# Mutating a minibinder against a Streptomyces anti-sigma factor antagonist

The starting design is a helical minibinder of 90 residues, modelled against an anti-sigma factor antagonist from Streptomyces. All structures and binding outcomes here come from computation, and none has been measured.

Target sequence: MDTGRRRPGRKREDDVNDPHEGHARADEATPRNTRLSICPLTDRAGVEVAGEICLPTHEAWEQALERVAQRQHGAYYFELSALTFIDMAGATALAMTAQGLHGGQRFVLECPPPALRRLLELFWPDLSVIEVAAS

Starting binder: SRRRRRRRIRLILRRITFNIIDYLLQNEGFDDEDDIKSLREIHQQAFNIKNLEELKASVRKIIKDPEIVERLLKRADDEYERMMKEEENQ

The predicted pose of the binder on its target:
């Protein structure tokens, strides 16, 4: 179920070939109606995540997580200060990706929203590969 | 394929189960120790549910308040029908 905060956004199909395989369409100035923005950090391995993780944006979130799992060694950072909403499915995608990490890989969450902290504590209290950075 | 379809159905059911957790946290005030225990049980079942009947059976077993159960089962039916239709339109 979506939150009460609705912004017009682009939709993604979840499991059908999309005939519009455009390159890096998000390289230009992002329209204000984008519900989720995931951009590489410039100073460390990681991403800045802004907006809402909810049904319309789950695919984009999951695709970003798949890219992380493929190449990461060491700490991978999620800067989450602009993440305003995340549902159970979004938190689960993060946790399951973390469960699949291999030796030496870790996720470090910076400024996670209280809802994400609560979901991780409730359902994954022992998942030590996810660290919340000291504020 | 049949294996791909089964995987998609299980993902739909898991999503419905996660939506139930979101609903209980946000709308029914599930915040005491018994409520949290119920949420953890539902969460554990999300990874084992193979069909809608198993999802419903889990809700009936875990959630004590019959009015809440009735609302959850209706939500599950509605979401399953909607998501199965969307899957067919892919």
């Amino acid at each position: 179920m979506d939150t009460g905060r609705r912004r017009p956004g682009r939709k993604r199909e979840d499991d059908v070939n999309d005939p519009h395989e455009g390159h890096a369409r998000a390289d230009e100035a992002t329209p204000r109606n984008t519900r989720l923005s995931i951009c590489p950090l410039t100073d460390r391995a990681g991403v800045e995540v802004a907006g809402e993780i909810c049904l319309p944006t789950h695919e984009a979130w999951e695709q970003a997580l798949e890219r992380v799992a493929q190449r990461q060694h060491g700490a991978y950072y999620f800067e989450l200060s602009a993440l305003t909403f995340i549902d159970m499915a979004g938190a689960t995608a993060l946790a399951m990706t973390a469960q699949g990490l291999h030796g030496g890989q870790r996720f470090v969450l910076e400024c996670p929203p209280p809802a994400l902290r609560r979901l991780l504590e409730l359902f994954w209290p022992d998942l030590s590969v996810i660290e919340v950075a000291a504020s | 394929s049949r294996r791909r379809r089964r995987r998609r159905i299980r993902l739909i059911l898991r999503r419905i189960t996660f939506n139930i957790i979101d609903y209980l946290l946000q709308n029914e005030g599930f915040d005491d120790e018994d409520d949290i225990k119920s949420l953890r049980e539902i969460h554990q079942q999300a990874f084992n549910i193979k069909n809608l009947e198993e999802l419903k059976a889990s809700v009936r077993k875990i959630i004590k308040d019959p009015e809440i159960v009735e609302r959850l089962l209706k939500r599950a039916d509605d979401e399953y029908e909607r998501m199965m239709k969307e899957e067919e339109n892919q």

The binder sits on a largely hydrophobic patch using its first two helices. From helix 1, Arg15 touches the target's Leu55, while Phe18, Ile21 and Asp22 gather around the target's Met88. From helix 2, Ile36, Leu39, Arg40 and His43 cover the target stretch of Leu122, Phe123 and Trp124, and Phe47 reaches the target's Met96.

Mutations are always in the binder. Each mutant is built on and compared with the reference, meaning the best design so far.

## 1. Phe18→Tyr

Phe18, on helix 1, packs against the target's Met88, Ala89 and Thr92. Adding a hydroxyl is predicted to be neutral, so the starting design remains the reference. Tyrosine keeps the same partners, although the pose shifts and the backbone of binder Phe30 gains a hydrogen bond to target Arg118. The shared aromatic ring probably does the packing.

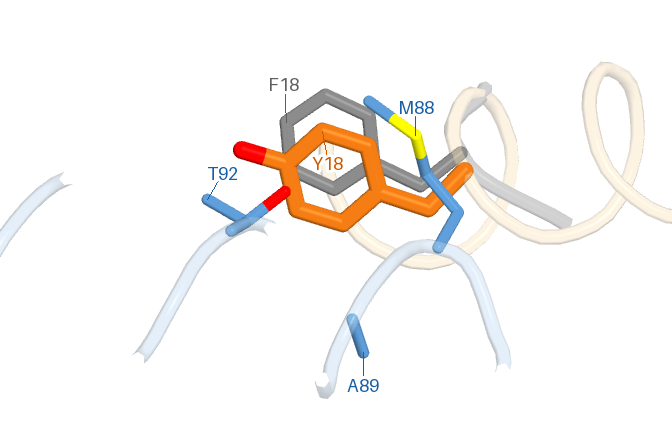
Phe18→Tyr beside target Met88, Ala89 and Thr92, with the old binder overlaid on the new pose (old side chain gray, new one orange, target residues blue). Dashes in these pictures mark polar contacts in a single prediction; only those that persist from model to model count as bonds in the text.

## 2. Arg5→Tyr/Leu11→Lys

Both positions are on helix 1, and neither touches the target consistently. The modelled interface improves, and this mutant becomes the reference. Tyr5 and Lys11 make no steady contact either, so the contacts do not explain the gain, and neither mutation can be credited alone.

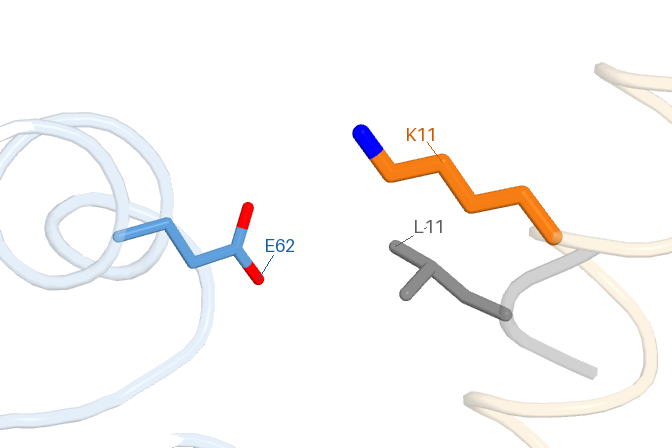
Leu11→Lys, shown with target Glu62.

## 3. Leu39→Ile/Arg40→Leu

These helix 2 neighbours both rest on target Phe123, and Arg40 also hydrogen-bonds to the backbone of target Leu122. The predicted effect is strongly negative. Both replacements still touch Phe123, but leucine has no side-chain donor and the hydrogen bond disappears. That is a plausible cause, though this pair cannot separate it from the altered branching at position 39.

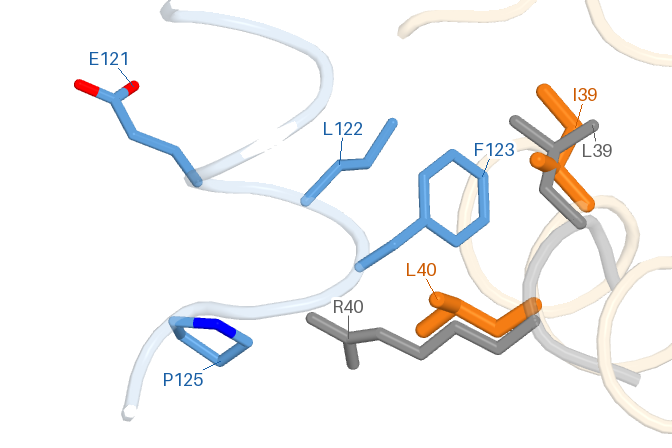
Leu39→Ile/Arg40→Leu near target Glu121, Leu122, Phe123 and Pro125.

## 4. Phe18→Ile

Here the ring lying against target Met88, Ala89 and Thr92 gives way to a smaller, branched side chain. The mutant is far inferior by the score. Ile18 reaches the same residues, but the pose moves, and packing is lost between binder Asp22 and target Asp87 and between binder His43 and target Met88. Since tyrosine is tolerated, the site seems to need a broad, flat ring beyond simple hydrophobicity.

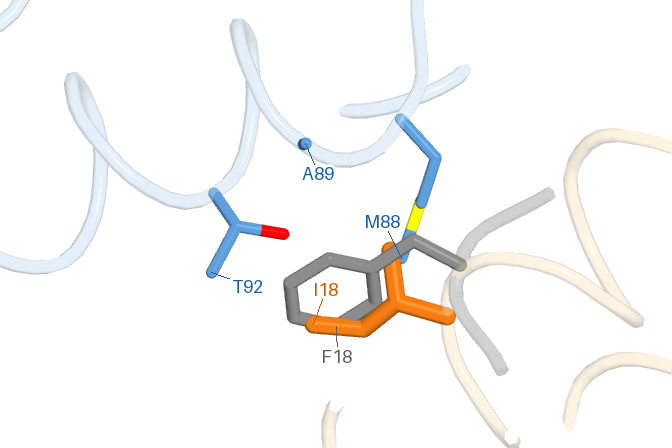
Phe18→Ile against target Met88, Ala89 and Thr92.

## 5. Asn27→Trp/Asp35→Ile

Asn27 on helix 1 and Asp35 on helix 2 have no lasting target contacts. Making both hydrophobic is predicted to be deleterious. In a shifted pose, Trp27 meets Arg7 and Pro8 near the target's N-terminus, while Ile35 finds no partner. That highly charged target segment may be too mobile to offer useful packing, but either mutation could be responsible.

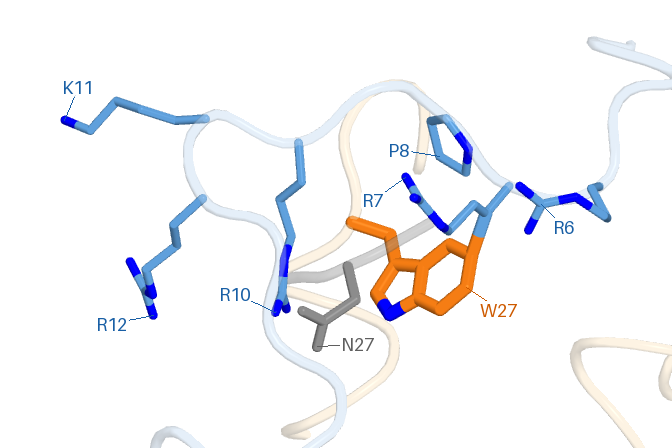
Asn27→Trp beside the target's N-terminal segment, including Arg7 and Pro8.

## 6. Phe47→Trp

Phe47, on helix 2, leans on target Met96. With tryptophan, the modelled interface is about as good as before, and the reference stands. The larger ring keeps Met96 and also reaches target Thr92 as the pose adjusts. There appears to be room for extra bulk here, but little reward for it.

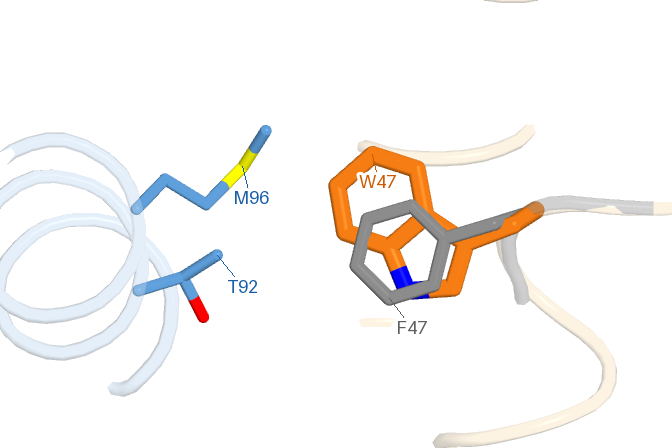
Phe47→Trp with target Thr92 and Met96.

## 7. Ile21→Gln/Asp35→Glu

Ile21, on helix 1, bridges target Met88 and Phe123, whereas Asp35 has no steady partner. The modelled interface deteriorates sharply. The pose changes, Gln21 retains only Met88, and Glu35 stays out of contact. A polar amide between two hydrophobic side chains is the likelier culprit, although it is not tested alone.

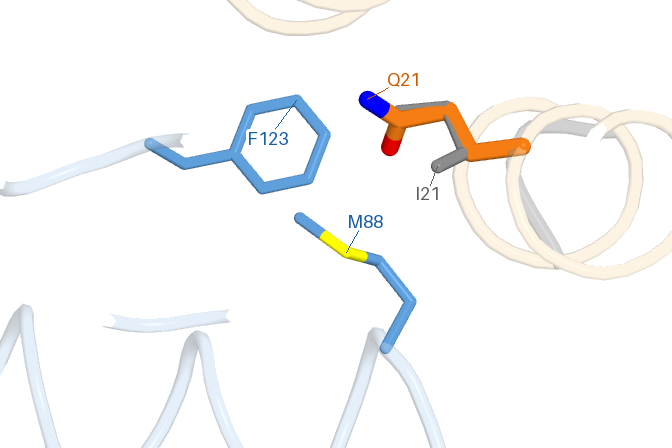
Ile21→Gln with target Met88 and Phe123, the old binder overlaid on the new pose.

## 8. Asn27→Gln

This lengthens a helix 1 amide that makes no regular contact with the target. The predicted effect is negligible. Gln27 is equally unengaged, as one might expect of a conservative swap outside the interface.

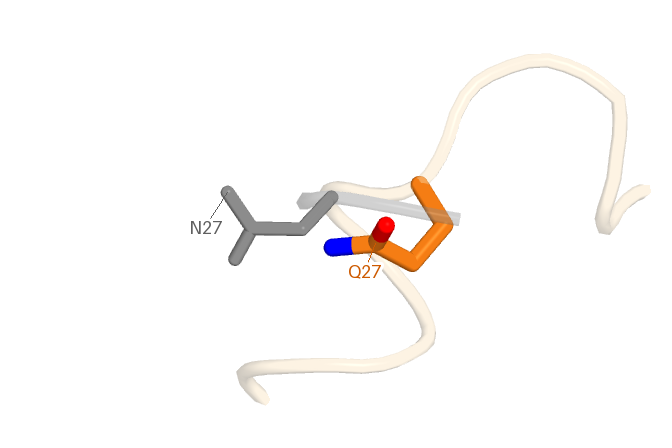
Asn27→Gln, the old binder overlaid on the new pose, with no target residue near enough to draw.

## 9. Val69→Thr

Val69 lies on helix 4, away from the target. Threonine, similar in shape but more polar, is predicted to be neutral. The pose shifts somewhat, but Thr69 picks up no target contact.

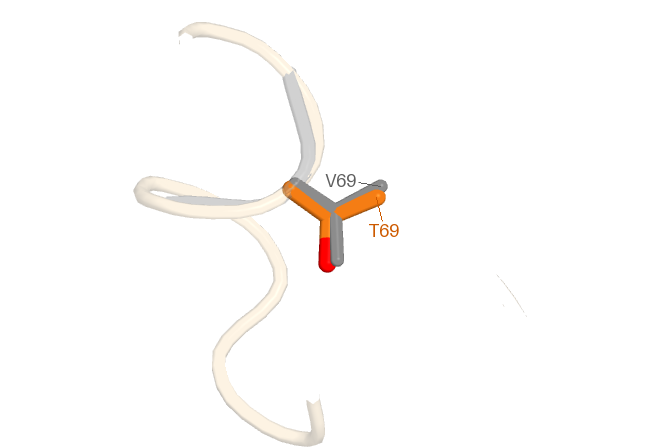
Val69→Thr in an overlay of the old binder on the new pose, with no target residue nearby.

## 10. His43→Ala

In the reference, His43 on helix 2 packs against target Met88, Phe123 and Trp124 and hydrogen-bonds to target Thr92. Trimming it to alanine leaves the design about level by the score, and histidine is retained. Ala43 touches only Phe123, in a shifted pose. Perhaps the cost of burying a polar ring offsets what its contacts provide. A well-connected residue is not necessarily an essential one.

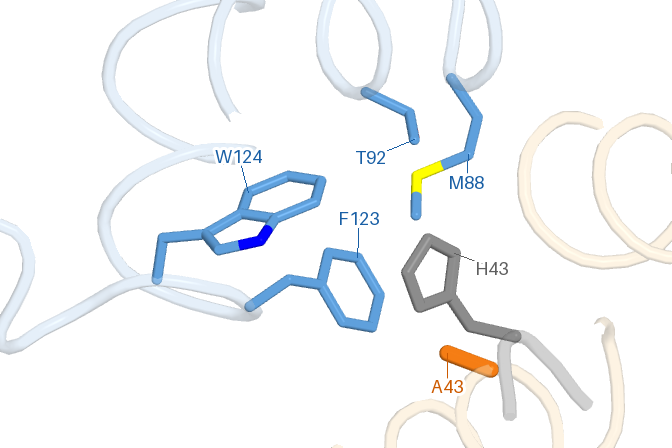
His43→Ala among target Met88, Thr92, Phe123 and Trp124.

## 11. Arg40→Leu

Arg40, which packs on target Phe123 and bonds to the Leu122 backbone, now changes by itself. The mutation is predicted to be severely deleterious. Leu40 preserves the packing but loses the hydrogen bond, so this change is sufficient for a drop like that of mutant 3. Arginine likely suits the site because its long stem can lie on the ring while its tip donates to a backbone carbonyl.

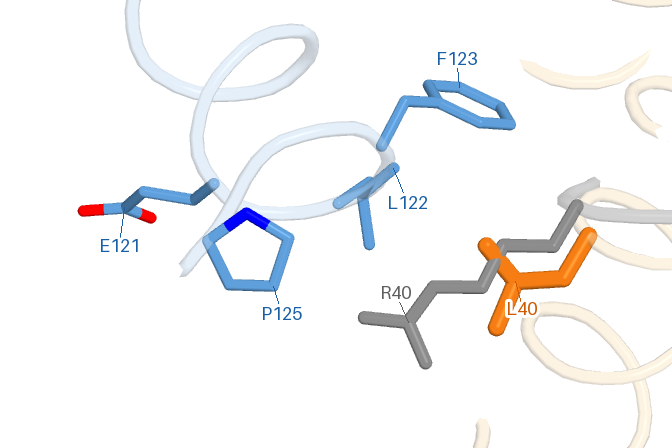
Arg40→Leu near target Glu121, Leu122, Phe123 and Pro125.

## 12. Asp77→Glu

Asp77 is on helix 4 and does not engage the target. The predicted effect of glutamate is essentially nil. Although the pose moves, the charge is conserved and the side chain remains clear of the interface.

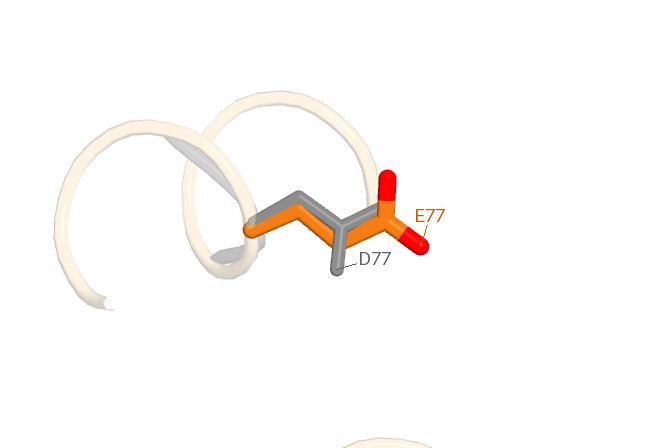
Asp77→Glu, the old binder overlaid on the new pose, with no target residue in range.

## 13. Ile21→Trp/Phe30→Thr

Ile21 sits against target Met88 and Phe123, while Phe30, in the loop after helix 1, has no stable target contact. This pair is much inferior by the score. No reliable pose emerges, so new contacts cannot be read. Tryptophan may overfill the space at position 21, or losing Phe30 may unsettle the binder's loop.

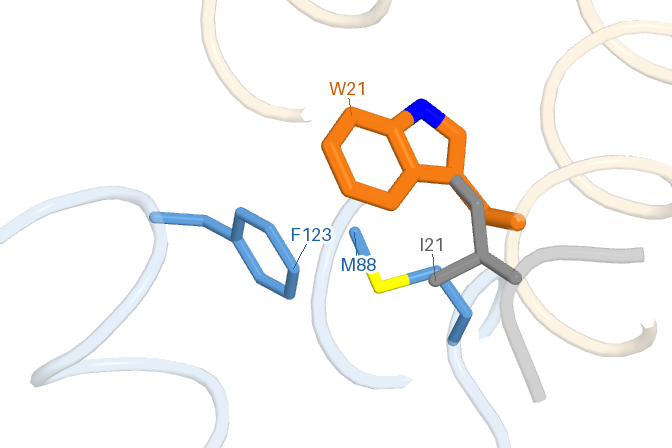
Ile21→Trp with target Met88 and Phe123.

## 14. Ile36→His

Ile36, on helix 2, packs against target Leu122. Histidine is predicted to be beneficial and joins Tyr5 and Lys11 in the new reference. His36 still touches Leu122, and binder Asp31 gains a salt bridge to target Arg118. The more polar ring may let the neighbouring loop settle closer to that arginine, which would make the benefit indirect.

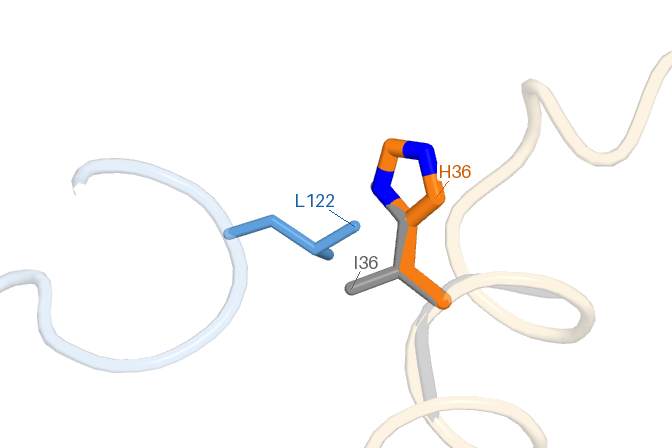
Ile36→His at target Leu122, the old binder overlaid on the new pose.

## 15. Arg4→Gln/Arg40→Glu

Arg4, on helix 1, has no consistent partner, while Arg40 holds target Phe123 and the Leu122 backbone. The predicted effect is large and negative. Gln4 stays unengaged, and Glu40 packs on Leu122 but loses both Phe123 and the hydrogen bond. The pose shifts, and binder His43 no longer bonds to target Thr92. Like leucine, a charged glutamate cannot donate to a carbonyl, which points to position 40 without excluding a role for Gln4.

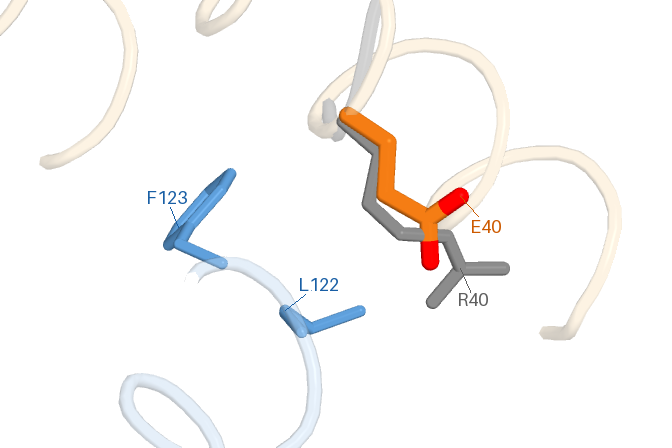
Arg40→Glu with target Leu122 and Phe123, the old binder overlaid on the new pose.

## 16. Asp22→Phe/Arg75→Gln

Asp22, on helix 1, touches target Asp87 and Met88 and hydrogen-bonds to the Met88 backbone, despite the like charge of Asp87. Arg75, on helix 4, is out of contact. The modelled interface deteriorates drastically, and the binder cannot be placed with confidence. Phenylalanine removes the charge repulsion but adds bulk and cannot accept the backbone hydrogen bond. That bond plausibly matters more than the repulsion, though Gln75 may contribute to the loss.

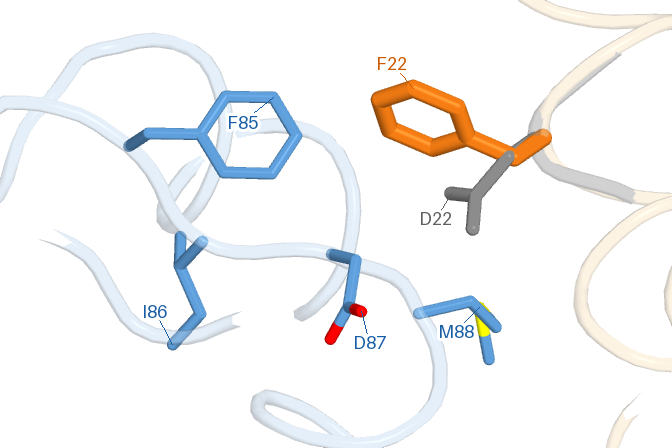
Asp22→Phe laid onto the earlier design's pose, beside target Phe85, Ile86, Asp87 and Met88.

## 17. Arg15→Leu

Arg15, on helix 1, lies against target Leu55. The leucine mutant is superior by the score and becomes the reference. Leu15 only grazes target Leu55, His58 and Ala89, so tighter packing is an unlikely explanation. Removing a charge from this mostly nonpolar spot may be what helps.

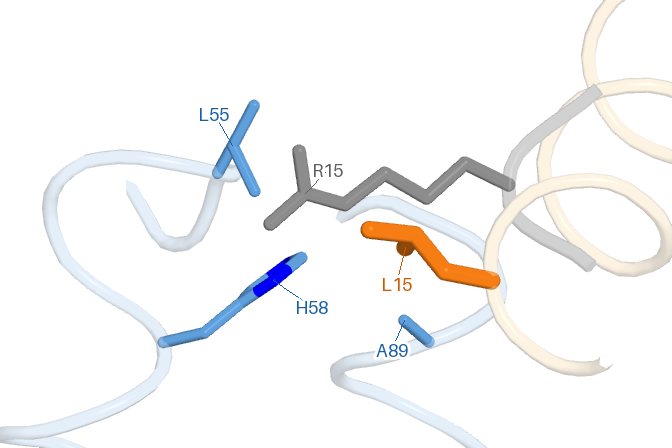
Arg15→Leu near target Leu55, His58 and Ala89.

## The final design and what the target wants

The best design carries Arg5→Tyr/Leu11→Lys/Arg15→Leu/Ile36→His. It is far superior to the start by the score, and its interface is predicted with confidence.

Final binder: SRRRYRRRIRKILRLITFNIIDYLLQNEGFDDEDDHKSLREIHQQAFNIKNLEELKASVRKIIKDPEIVERLLKRADDEYERMMKEEENQ

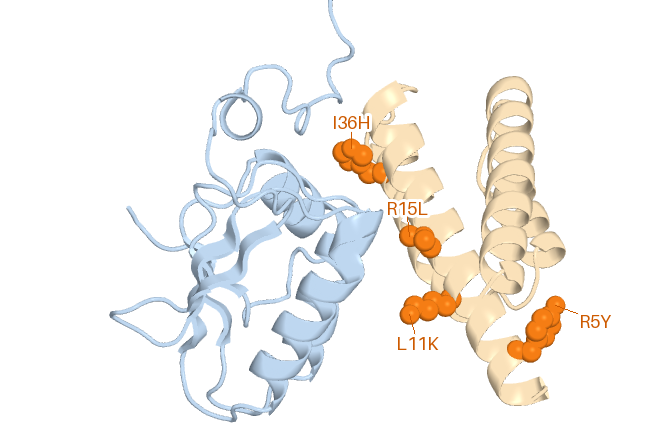
The final complex, with the target pale blue, the binder pale orange and the side chains that differ from the start as orange spheres.

The predictions favor a binder that covers the target's Met88 and Phe123 and hydrogen-bonds to the nearby backbone. The clearest preferences are an aromatic ring at binder position 18, either Phe or Tyr, and arginine at 40 to reach the Leu122 backbone. They also favor keeping a medium-sized hydrophobic residue at 21 and aspartate at 22, though that evidence comes only from paired mutations.

Around this core, binder Leu25 and His36 meet target Leu122, and binder Leu39 meets Phe123. The models prefer leucine to arginine at 15, and histidine to isoleucine at 36, the latter accompanied by the salt bridge from binder Asp31 to target Arg118. Tyr5 and Lys11 are favored together for reasons that remain unclear. Position 43 tolerates alanine, position 47 accepts tryptophan, and mild swaps at 27, 69 and 77 make little difference.

The predictions argue against trading the ring at 18 for a smaller branched side chain or giving up either backbone hydrogen bond. More tentatively, they discourage polar or oversized residues at 21 and added hydrophobic bulk outside the main patch.